The target is a bacterial-like globin family protein from Methyloversatilis.

Its sequence, possibly a single domain of the full protein: MTSGATRPPSMFQQIGGEAPLRRLVNAFYDIVETHPDGAPVHALHQHGFGVAHLREAQFEFLCGFLGGPRYYAERMGHANLRQMHAHVAISQEEIVSWLRCMVHAIEATDIPMDVAPKLMQHLTRAAEALKNRP

The starting antibody Fv, with heavy (H:) and light (L:) chains each numbered sequentially: VH: QVQLVESGGGVVQPGRSLRLSCAASGFLFGWRDMHWVRQTTGKGLEWVAIITSDGSNKYYADSVKGRLTISRDNSKNTLYLQMNSLRVEDTALYYCARAVLYGYPGSNALNIWGQGTMVTVSS VL: DIQMTQSPSTLSASVGDRVTITCRASQSISSYLAWYQQKPGKAPNLLIYKASTLQSGVPSRFSGSGSGTEFTLTISSLQPDDFATYYCQQYNSGFTFGQGTRVEIK

Here is the predicted structure of the unmutated complex.
């Protein structure tokens, strides 16, 4: 059967798979640490989460979230984003900071611009789902 | 390659209308506040209007309120300026410009500019 | 409206000179000030925003300082590429440009 020939590609496939996504995640965290828009997210990272651990975890999660390999769920036994962030205060300020850093990262890497708006829609839904403070 | 390209300028009589367009490419257009700025030899640079990234808020210079309307179509990466009831003093080179992604909406410097489109209003 | 006044209007300088341009606001604009460079036939280019933050790709010989009502753009060692007109702009309340400062070769 040729079922895969008529299916629309996943967001993961549309951005080019693991290598572009890893470049995006690395650019994102570099921007979080250095760009003024990243200050709220950077402050969360400095409260004991470690930047290197966050890069790999974010990459693994986003692979599965965008329709690729489910590395995070396989390693952790689940991918419950709200549960993983229950100890961290996440307000609109942190959500906006995170999304703005992703805009910078997408524009600084090789994500195709005809795909980038859809990618931002997916990322916005994920980020807004993590909000746990007004 | 980040680019803004204006079009739609021309020579018109007072009281007539023009519609300017600005085609954007190479960046996430729907995440940037956008402006129109005009320039003359006599008055230099003069801000005209701003529209927020999602189109929800629009603000105008007093000199153009009620006559000029800014709009955007994020699905087409295009900014517009509808210019009605044009006056001789509206004669200028019109630039579209992109705000930096920093701070709060409506209060940003302009980090990308187009080449401008010339509007001449004369009898 | 907040008026922005630049001084001087025209400045003659040689390559290697330290150049200082000032911009004064009619009321406090906090640090919401930008500097632009414009060459003939070209659009303005952003040099500095938030009074002192250098835009990406702008040479480090450019610097900005000030807050409130008085602001300064400094070019530490003028290069041939720096002969241009410079504009300040406030974006604290509305958007207002200064009248420009033309830097020309001595």

Every structure and every verdict on binding here comes from prediction, and none from measurement.

We begin with H:Thr52→Arg, and this variant's engagement with the target likely intensifies. The position lies in CDR-H2, where neither the small threonine nor the long, positively charged arginine makes a lasting contact with the target. The contacts therefore offer no explanation for the gain. We keep the arginine, and this variant becomes the incumbent, the best design so far, on which we build and against which we compare.

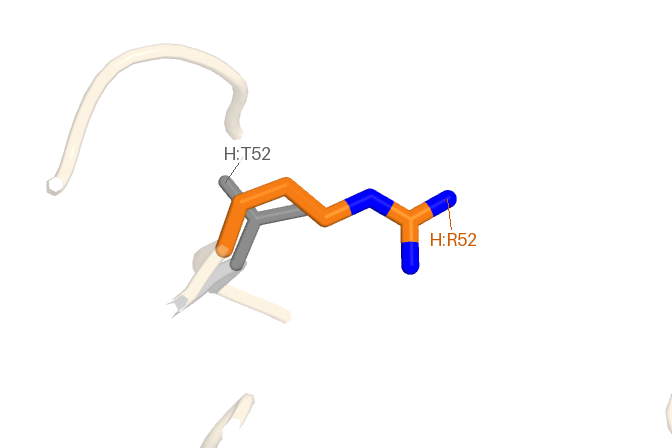
H:Thr52→Arg, with no target residue near enough to draw; in the close-ups, old side chains are gray, new ones orange and target residues blue. Dashes in these pictures mark polar contacts in a single prediction; the discussion ignores those that don't recur across predictions.

Next, H:Tyr102→Asp/H:Tyr104→Pro/H:Ser107→Gly/L:Thr53→Asn makes predicted binding stronger. The three heavy-chain substitutions are in CDR-H3. H:Tyr102 rests against the target's Pro36, whereas the aspartate lies against the target's Asp37, bringing two negative charges together. H:Pro104 gives up the tyrosine's faint contact with the target's Arg100, and H:Gly103 loses a backbone hydrogen bond to Asp37. H:107 and the CDR-L2 position L:53 have no persistent contact before or after.

None of that looks like an improvement. Proline restricts a backbone and glycine frees it, so perhaps the loop takes a more suitable shape, but we cannot credit any one substitution. All four go into the incumbent.

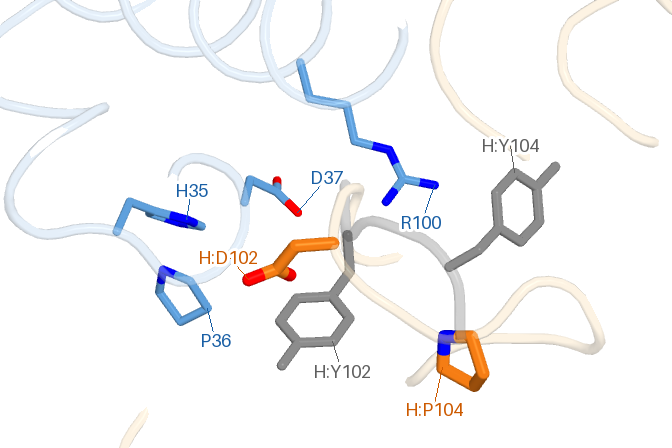
H:Tyr102→Asp and H:Tyr104→Pro, with the target's His35, Pro36, Asp37 and Arg100.

On the matter of H:Arg32→Asn, predicted binding suffers badly. This arginine, in CDR-H1, forms a salt bridge with Glu107 on one of the target's helices. Asparagine is shorter and uncharged, and it makes no sustained contact at all. The natural inference is that the charge pair is an important anchor, so the arginine stays.

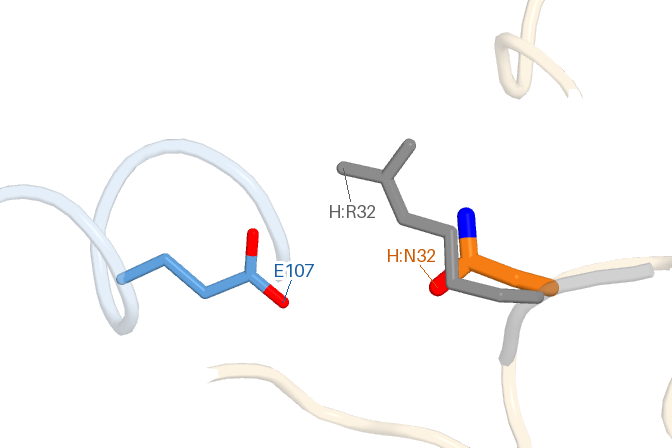
H:Arg32→Asn, with the target's Glu107.

Should H:Phe27→Ile be adopted, the target is expected to be held more weakly. In CDR-H1, the phenylalanine only grazes the target's Glu107 and Met113, and so does the isoleucine. The variant even gains a salt bridge from H:Arg98 to Glu107 and a backbone hydrogen bond from H:Leu101 to the target's Arg100. The contacts do not account for the loss, though the aromatic ring may support the loop's shape better than a branched side chain does. We keep the phenylalanine.

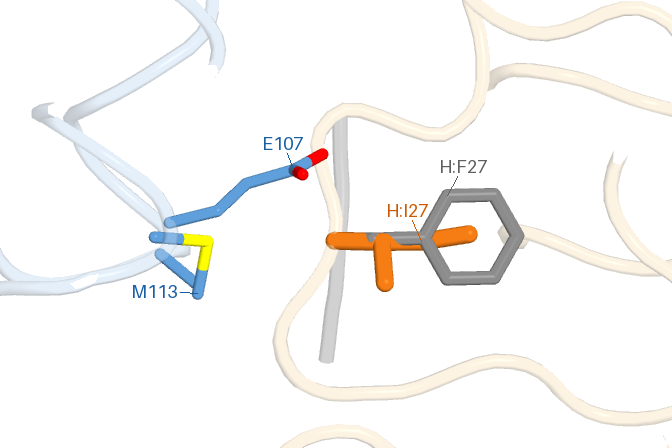
H:Phe27→Ile, with the target's Glu107 and Met113.

The H:Trp31→Phe variant's engagement with the target likely fades. The tryptophan, also in CDR-H1, covers a hydrophobic patch formed by the target's helical residues Leu99, Val103 and Met120. Phenylalanine still reaches Val103 and Met120, but its smaller ring loses Leu99. H:Leu101 gains a backbone hydrogen bond to the target's Arg100, apparently without making up the difference. The patch seems to reward the full breadth of the indole, and the incumbent stands.

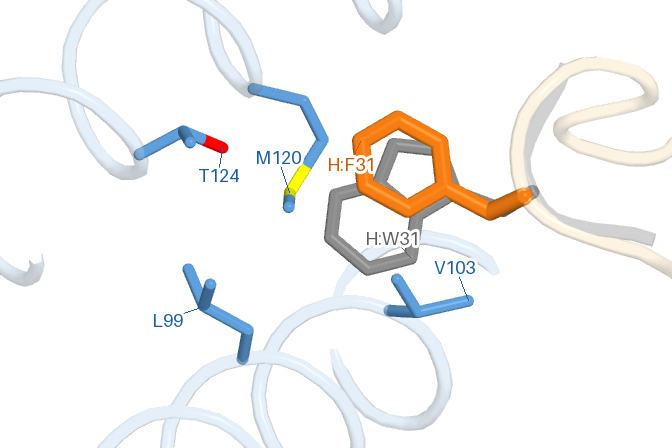
H:Trp31→Phe, with the target's Leu99, Val103, Met120 and Thr124.

H:Gly30→Asp/H:Arg32→Tyr/H:Gly107→Ser/L:Phe95→Tyr makes predicted binding much weaker. H:30 in CDR-H1, H:107 in CDR-H3 and L:95 in CDR-L3 have no stable contact with the target in either form. H:Tyr32 lies against the target's Glu107 and hydrogen-bonds to it, but cannot supply an opposite charge. Elsewhere, H:Leu101 gains a backbone hydrogen bond to the target's His104, and H:Asp102 stops leaning on the target's Asp37. The missing salt bridge is a plausible culprit, given what we see with asparagine, although any of the four substitutions could contribute. None is kept.

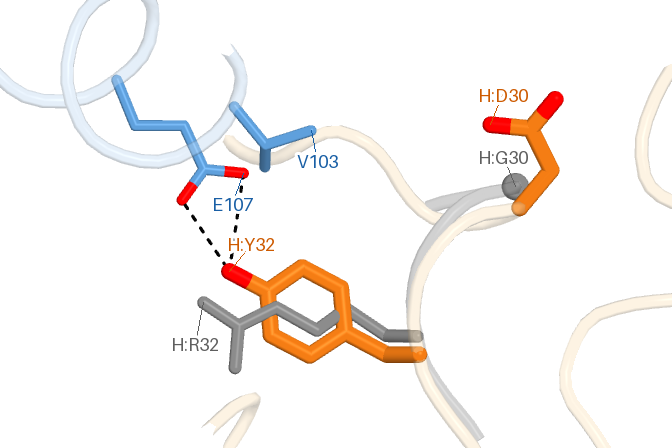
H:Arg32→Tyr and H:Gly30→Asp, with the target's Val103 and Glu107.

On the matter of H:Leu101→Val, modelled binding suffers heavily. This CDR-H3 leucine nestles against the target's Arg100, Val103 and His104, all on one helix. Valine loses that whole set and instead meets His35, in a target loop, while H:Asp102 moves away from the target's Asp37. Valine is hydrophobic too, but it is a carbon shorter and branches right beside the backbone. Shape and reach appear to matter here, and we stay with leucine.

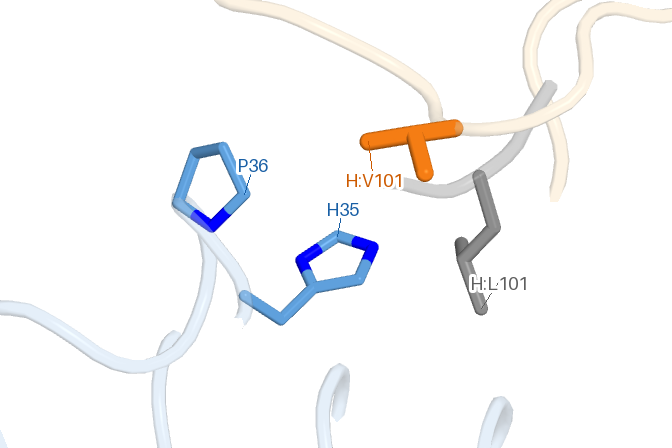
H:Leu101→Val, with the old binder laid onto the new pose and the target's His35 and Pro36 drawn.

Should H:Arg32→Thr/H:Asp102→Arg be adopted, the target is predicted to be held far more weakly. Threonine loses the salt bridge to the target's Glu107 and makes no lasting contact in its place. H:Arg102 removes the like-charge pairing with the target's Asp37, which sounds attractive, yet it only brushes Asp37 and the target's Arg100 and forms no salt bridge. H:Arg98 does pair with Glu107, without rescuing the variant. Losing H:Arg32 could well explain the drop, so we learn little about H:102 itself. The incumbent is unchanged.

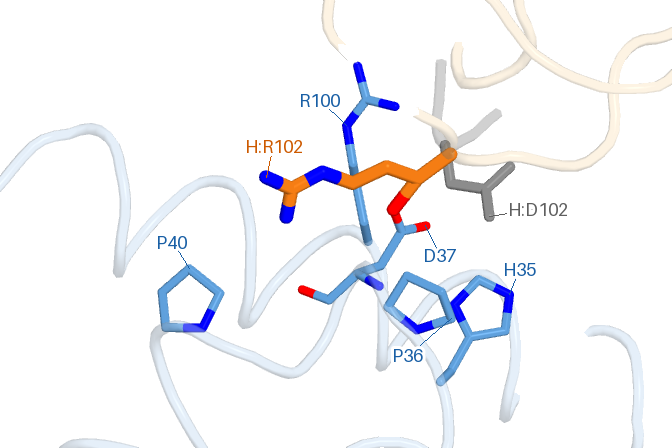
H:Asp102→Arg, with the target's His35, Pro36, Asp37, Pro40 and Arg100.

The H:Gly26→Tyr/H:Leu28→Ile/H:Leu101→Ser/H:Asp102→His variant's engagement with the target likely fades sharply. It cannot be placed on the target reliably, so we can only consider what it replaces. In CDR-H1, H:Gly26 skims the target's Met113, while H:Leu28 sits in a hydrophobic pocket lined by the target's Val103, Ile106, Ala116, Pro117 and Met120, with its backbone hydrogen-bonded to Glu107.

Isoleucine branches differently and may fit that pocket poorly. Meanwhile, serine removes most of the nonpolar bulk at H:101, and histidine replaces the aspartate beside the target's Asp37. Disturbing both leucines at once may be too much, but the blame cannot be divided, and we discard all four substitutions.

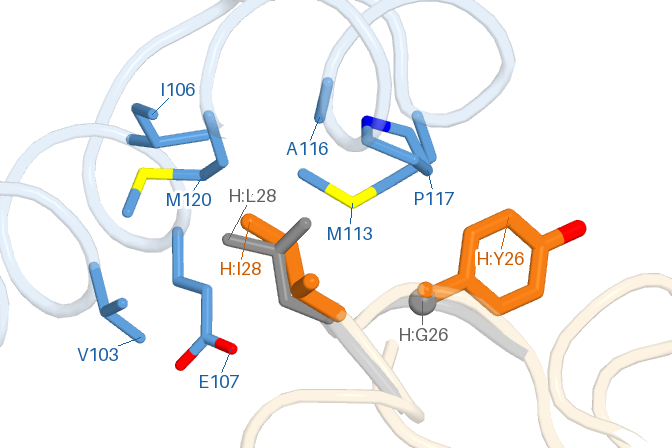
H:Leu28→Ile and H:Gly26→Tyr, laid onto the earlier design's pose, with the target's Val103, Ile106, Glu107, Met113, Ala116, Pro117 and Met120.

H:Arg32→Met makes computed binding far weaker. Methionine keeps much of arginine's length and flexibility but has no charge, and the salt bridge gives way to glancing contacts with the target's Val103 and Glu107. Once again H:Arg98 pairs with Glu107, and once again that does not compensate. Length alone seems insufficient at H:32, so arginine remains.

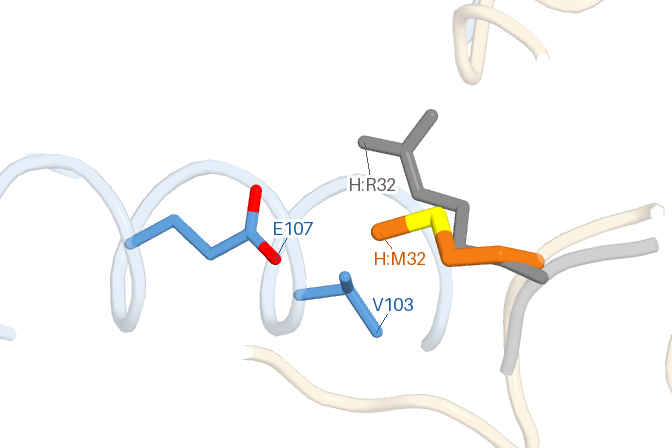
H:Arg32→Met, with the target's Val103 and Glu107.

On the matter of H:Gly26→Val/H:Trp31→Phe, predicted binding suffers severely. As before, the phenylalanine keeps the target's Val103 and Met120 and loses Leu99. The valine, like the glycine, has only a marginal contact with the target's Met113. Because the pair does worse than H:Trp31→Phe alone, the valine appears to add a cost that its contacts do not reveal. Perhaps CDR-H1 needs a backbone conformation here that comes easily only to glycine. Neither substitution is carried forward.

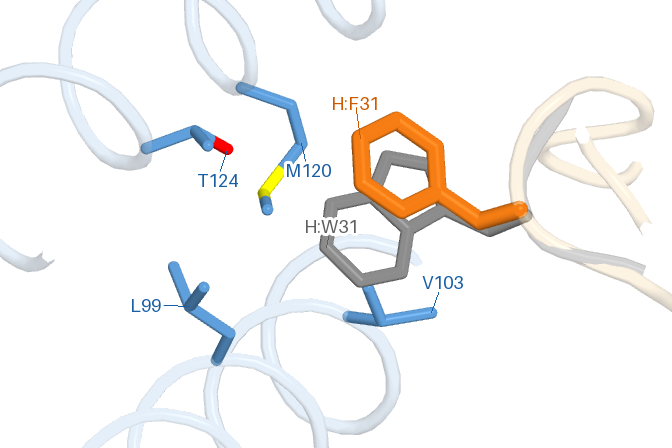
H:Trp31→Phe, with the target's Leu99, Val103, Met120 and Thr124.

Should H:Leu28→Thr/H:Arg32→Tyr be adopted, we expect the target to be held much more weakly. The prediction settles on no dependable arrangement of the complex. Threonine offers a smaller, partly polar side chain to the pocket that H:Leu28 fills, and tyrosine removes the charge facing the target's Glu107. The earlier variant with H:Tyr32 could still be placed, which hints that H:Leu28 matters, although the two variants differ elsewhere too. We retain the incumbent.

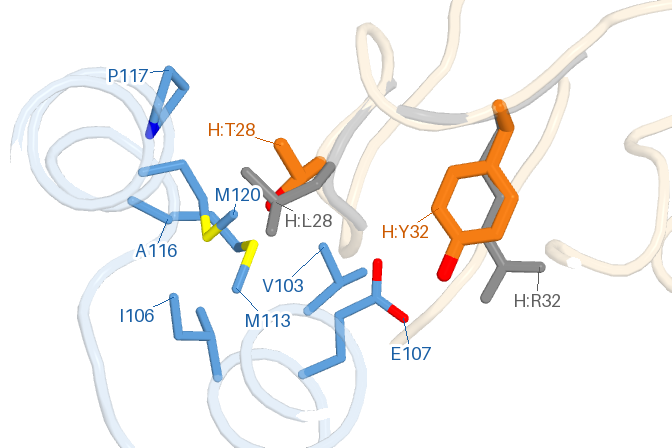
H:Leu28→Thr and H:Arg32→Tyr, laid onto the earlier design's pose, with the target's Val103, Ile106, Glu107, Met113, Ala116, Pro117 and Met120.

The H:Arg32→Ile variant's engagement with the target likely falls away steeply. This single substitution is enough to leave the binder's position uncertain, so there are no new contacts to trust. A branched hydrocarbon has nothing to offer the carboxylate of the target's Glu107, which fits the pattern of the other neutral replacements. We set it aside.

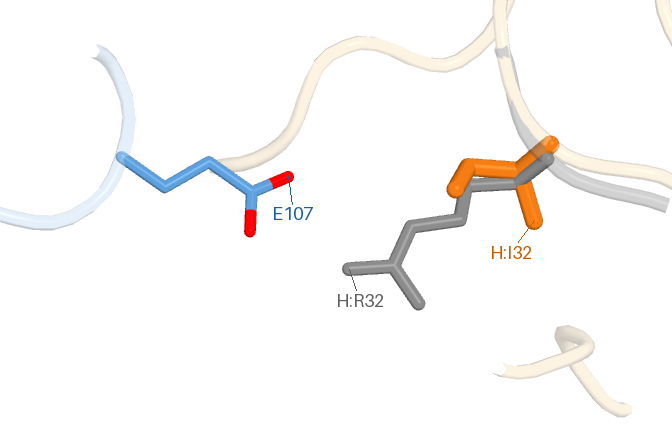
H:Arg32→Ile, with the target's Glu107.

H:Leu101→Phe/H:Asp102→Arg/H:Ala109→Ser/H:Leu110→Arg makes modelled binding much weaker. All four are in CDR-H3, and the binder shifts on the target. H:Phe101 keeps the target's His104 but loses Arg100 and Val103, and H:Arg102 has no persistent contact where the aspartate met Asp37. H:Ser109 just reaches His104, while H:Arg110, like the leucine before it, stays out of contact.

In the shifted complex, H:Leu28 leans on the target's Glu107 and H:Pro104 on its His35. The ring may fit leucine's site badly, or the added positive charges may be unwelcome near Arg100. We cannot separate these possibilities, and nothing is kept.

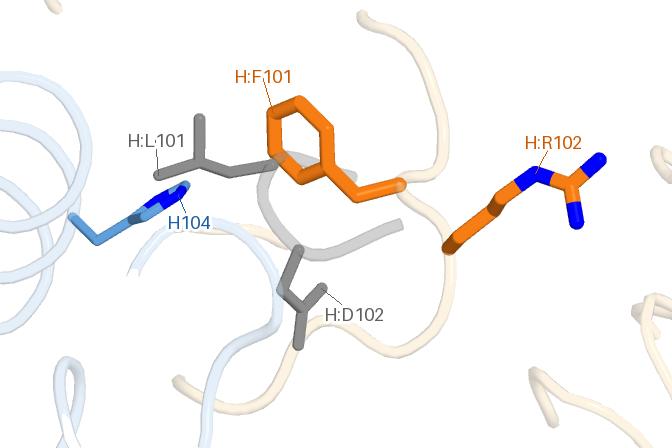
H:Leu101→Phe and H:Asp102→Arg, with the old binder laid onto the new pose and the target's His104 drawn.

On the matter of H:Leu101→Lys, predicted binding suffers greatly. The lysine abandons the target's Arg100, Val103 and His104 for fleeting contacts with His35 and Pro36, and H:Asp102 again leaves the target's Asp37. A positive charge is presumably a poor match for a site bordered by an arginine and a valine. Taken with H:Leu101→Val, this suggests a need for both nonpolar character and the proper shape. Leucine stays.

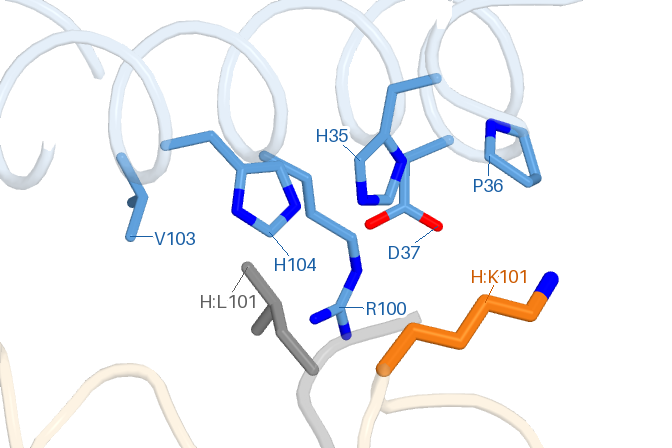
H:Leu101→Lys, with the target's His35, Pro36, Asp37, Arg100, Val103 and His104.

Should H:Ala99→Gly/H:Leu110→Ala be adopted, the target is predicted to be held more tightly. These positions sit toward the two ends of CDR-H3, and neither has a sustained contact with the target before or after. The differences appear between them: H:Leu101 gains a backbone hydrogen bond to the target's Arg100, and H:Asp102 forms a salt bridge with that same arginine. The aspartate no longer presses against the target's Asp37, though it remains nearby.

Smaller residues at the base may let the loop settle more comfortably. We have seen that hydrogen bond in variants predicted to be weaker, so the salt bridge is the more distinctive gain. The two substitutions share the credit, and both enter the incumbent.

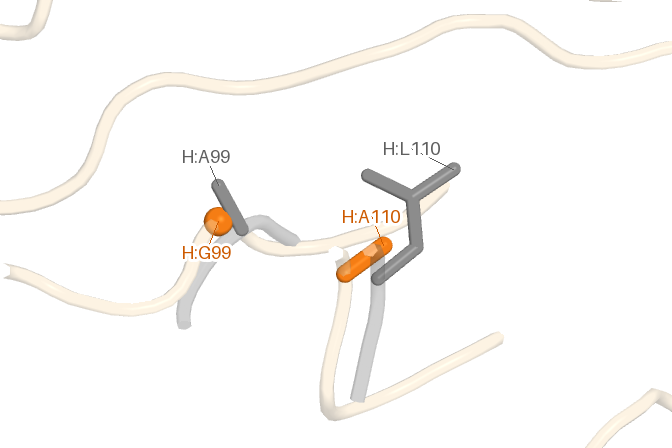
H:Ala99→Gly and H:Leu110→Ala, with no target residue near enough to draw.

The H:Arg32→Lys variant's engagement with the target likely fades. Lysine preserves the salt bridge to the target's Glu107, but H:Phe27 loses the contact it has with that glutamate in the incumbent. The decline is milder than with any neutral replacement, which supports charge as the main requirement. Arginine's longer reach and broad guanidinium group may give a better geometry, and we keep it.

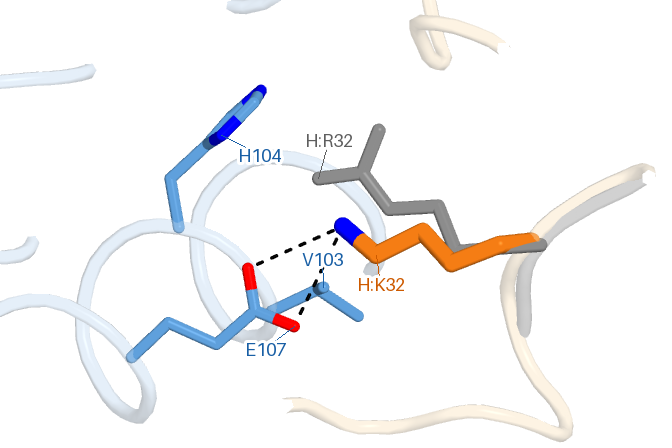
H:Arg32→Lys, with the target's Val103, His104 and Glu107.

Our best design overall is thus the one completed by H:Ala99→Gly/H:Leu110→Ala, which also carries H:Thr52→Arg and H:Tyr102→Asp/H:Tyr104→Pro/H:Ser107→Gly/L:Thr53→Asn. It is predicted to bind far better than the starting design, with a confidently modelled interface in which L:Asn53 now rests against the target's Pro36.

Its sequence: VH: QVQLVESGGGVVQPGRSLRLSCAASGFLFGWRDMHWVRQTTGKGLEWVAIIRSDGSNKYYADSVKGRLTISRDNSKNTLYLQMNSLRVEDTALYYCARGVLDGPPGGNAANIWGQGTMVTVSS VL: DIQMTQSPSTLSASVGDRVTITCRASQSISSYLAWYQQKPGKAPNLLIYKASNLQSGVPSRFSGSGSGTEFTLTISSLQPDDFATYYCQQYNSGFTFGQGTRVEIK

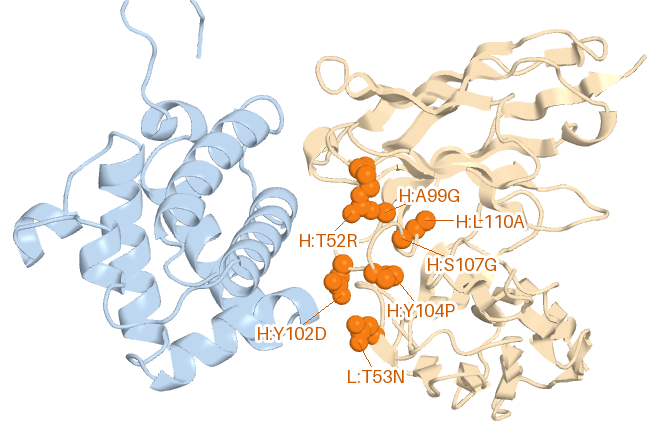
The whole final complex, with the target in pale blue, the binder in pale orange and side chains that differ from the start as orange spheres.

So what does this target want? The predictions favor a hydrophobic grip on its helices, secured by charge pairs. That means leucine at H:28 for the pocket running from the target's Val103 to Met120, tryptophan at H:31 to reach Leu99, and leucine at H:101 against Arg100, Val103 and His104. The support is most direct for H:31 and H:101, since H:28 is only ever changed alongside other positions. The target's Glu107 calls for a positive charge at H:32, preferably arginine, and its Arg100 pairs with aspartate at H:102 in the best design.

The predictions also favor keeping H:Gly26 and H:Phe27, and placing small residues at the base of CDR-H3. They argue against a neutral H:32, a smaller ring at H:31, and a shorter or positively charged side chain at H:101. Every predicted gain here leaves H:Leu28, H:Trp31, H:Arg32 and H:Leu101 in place and adjusts the loops around them.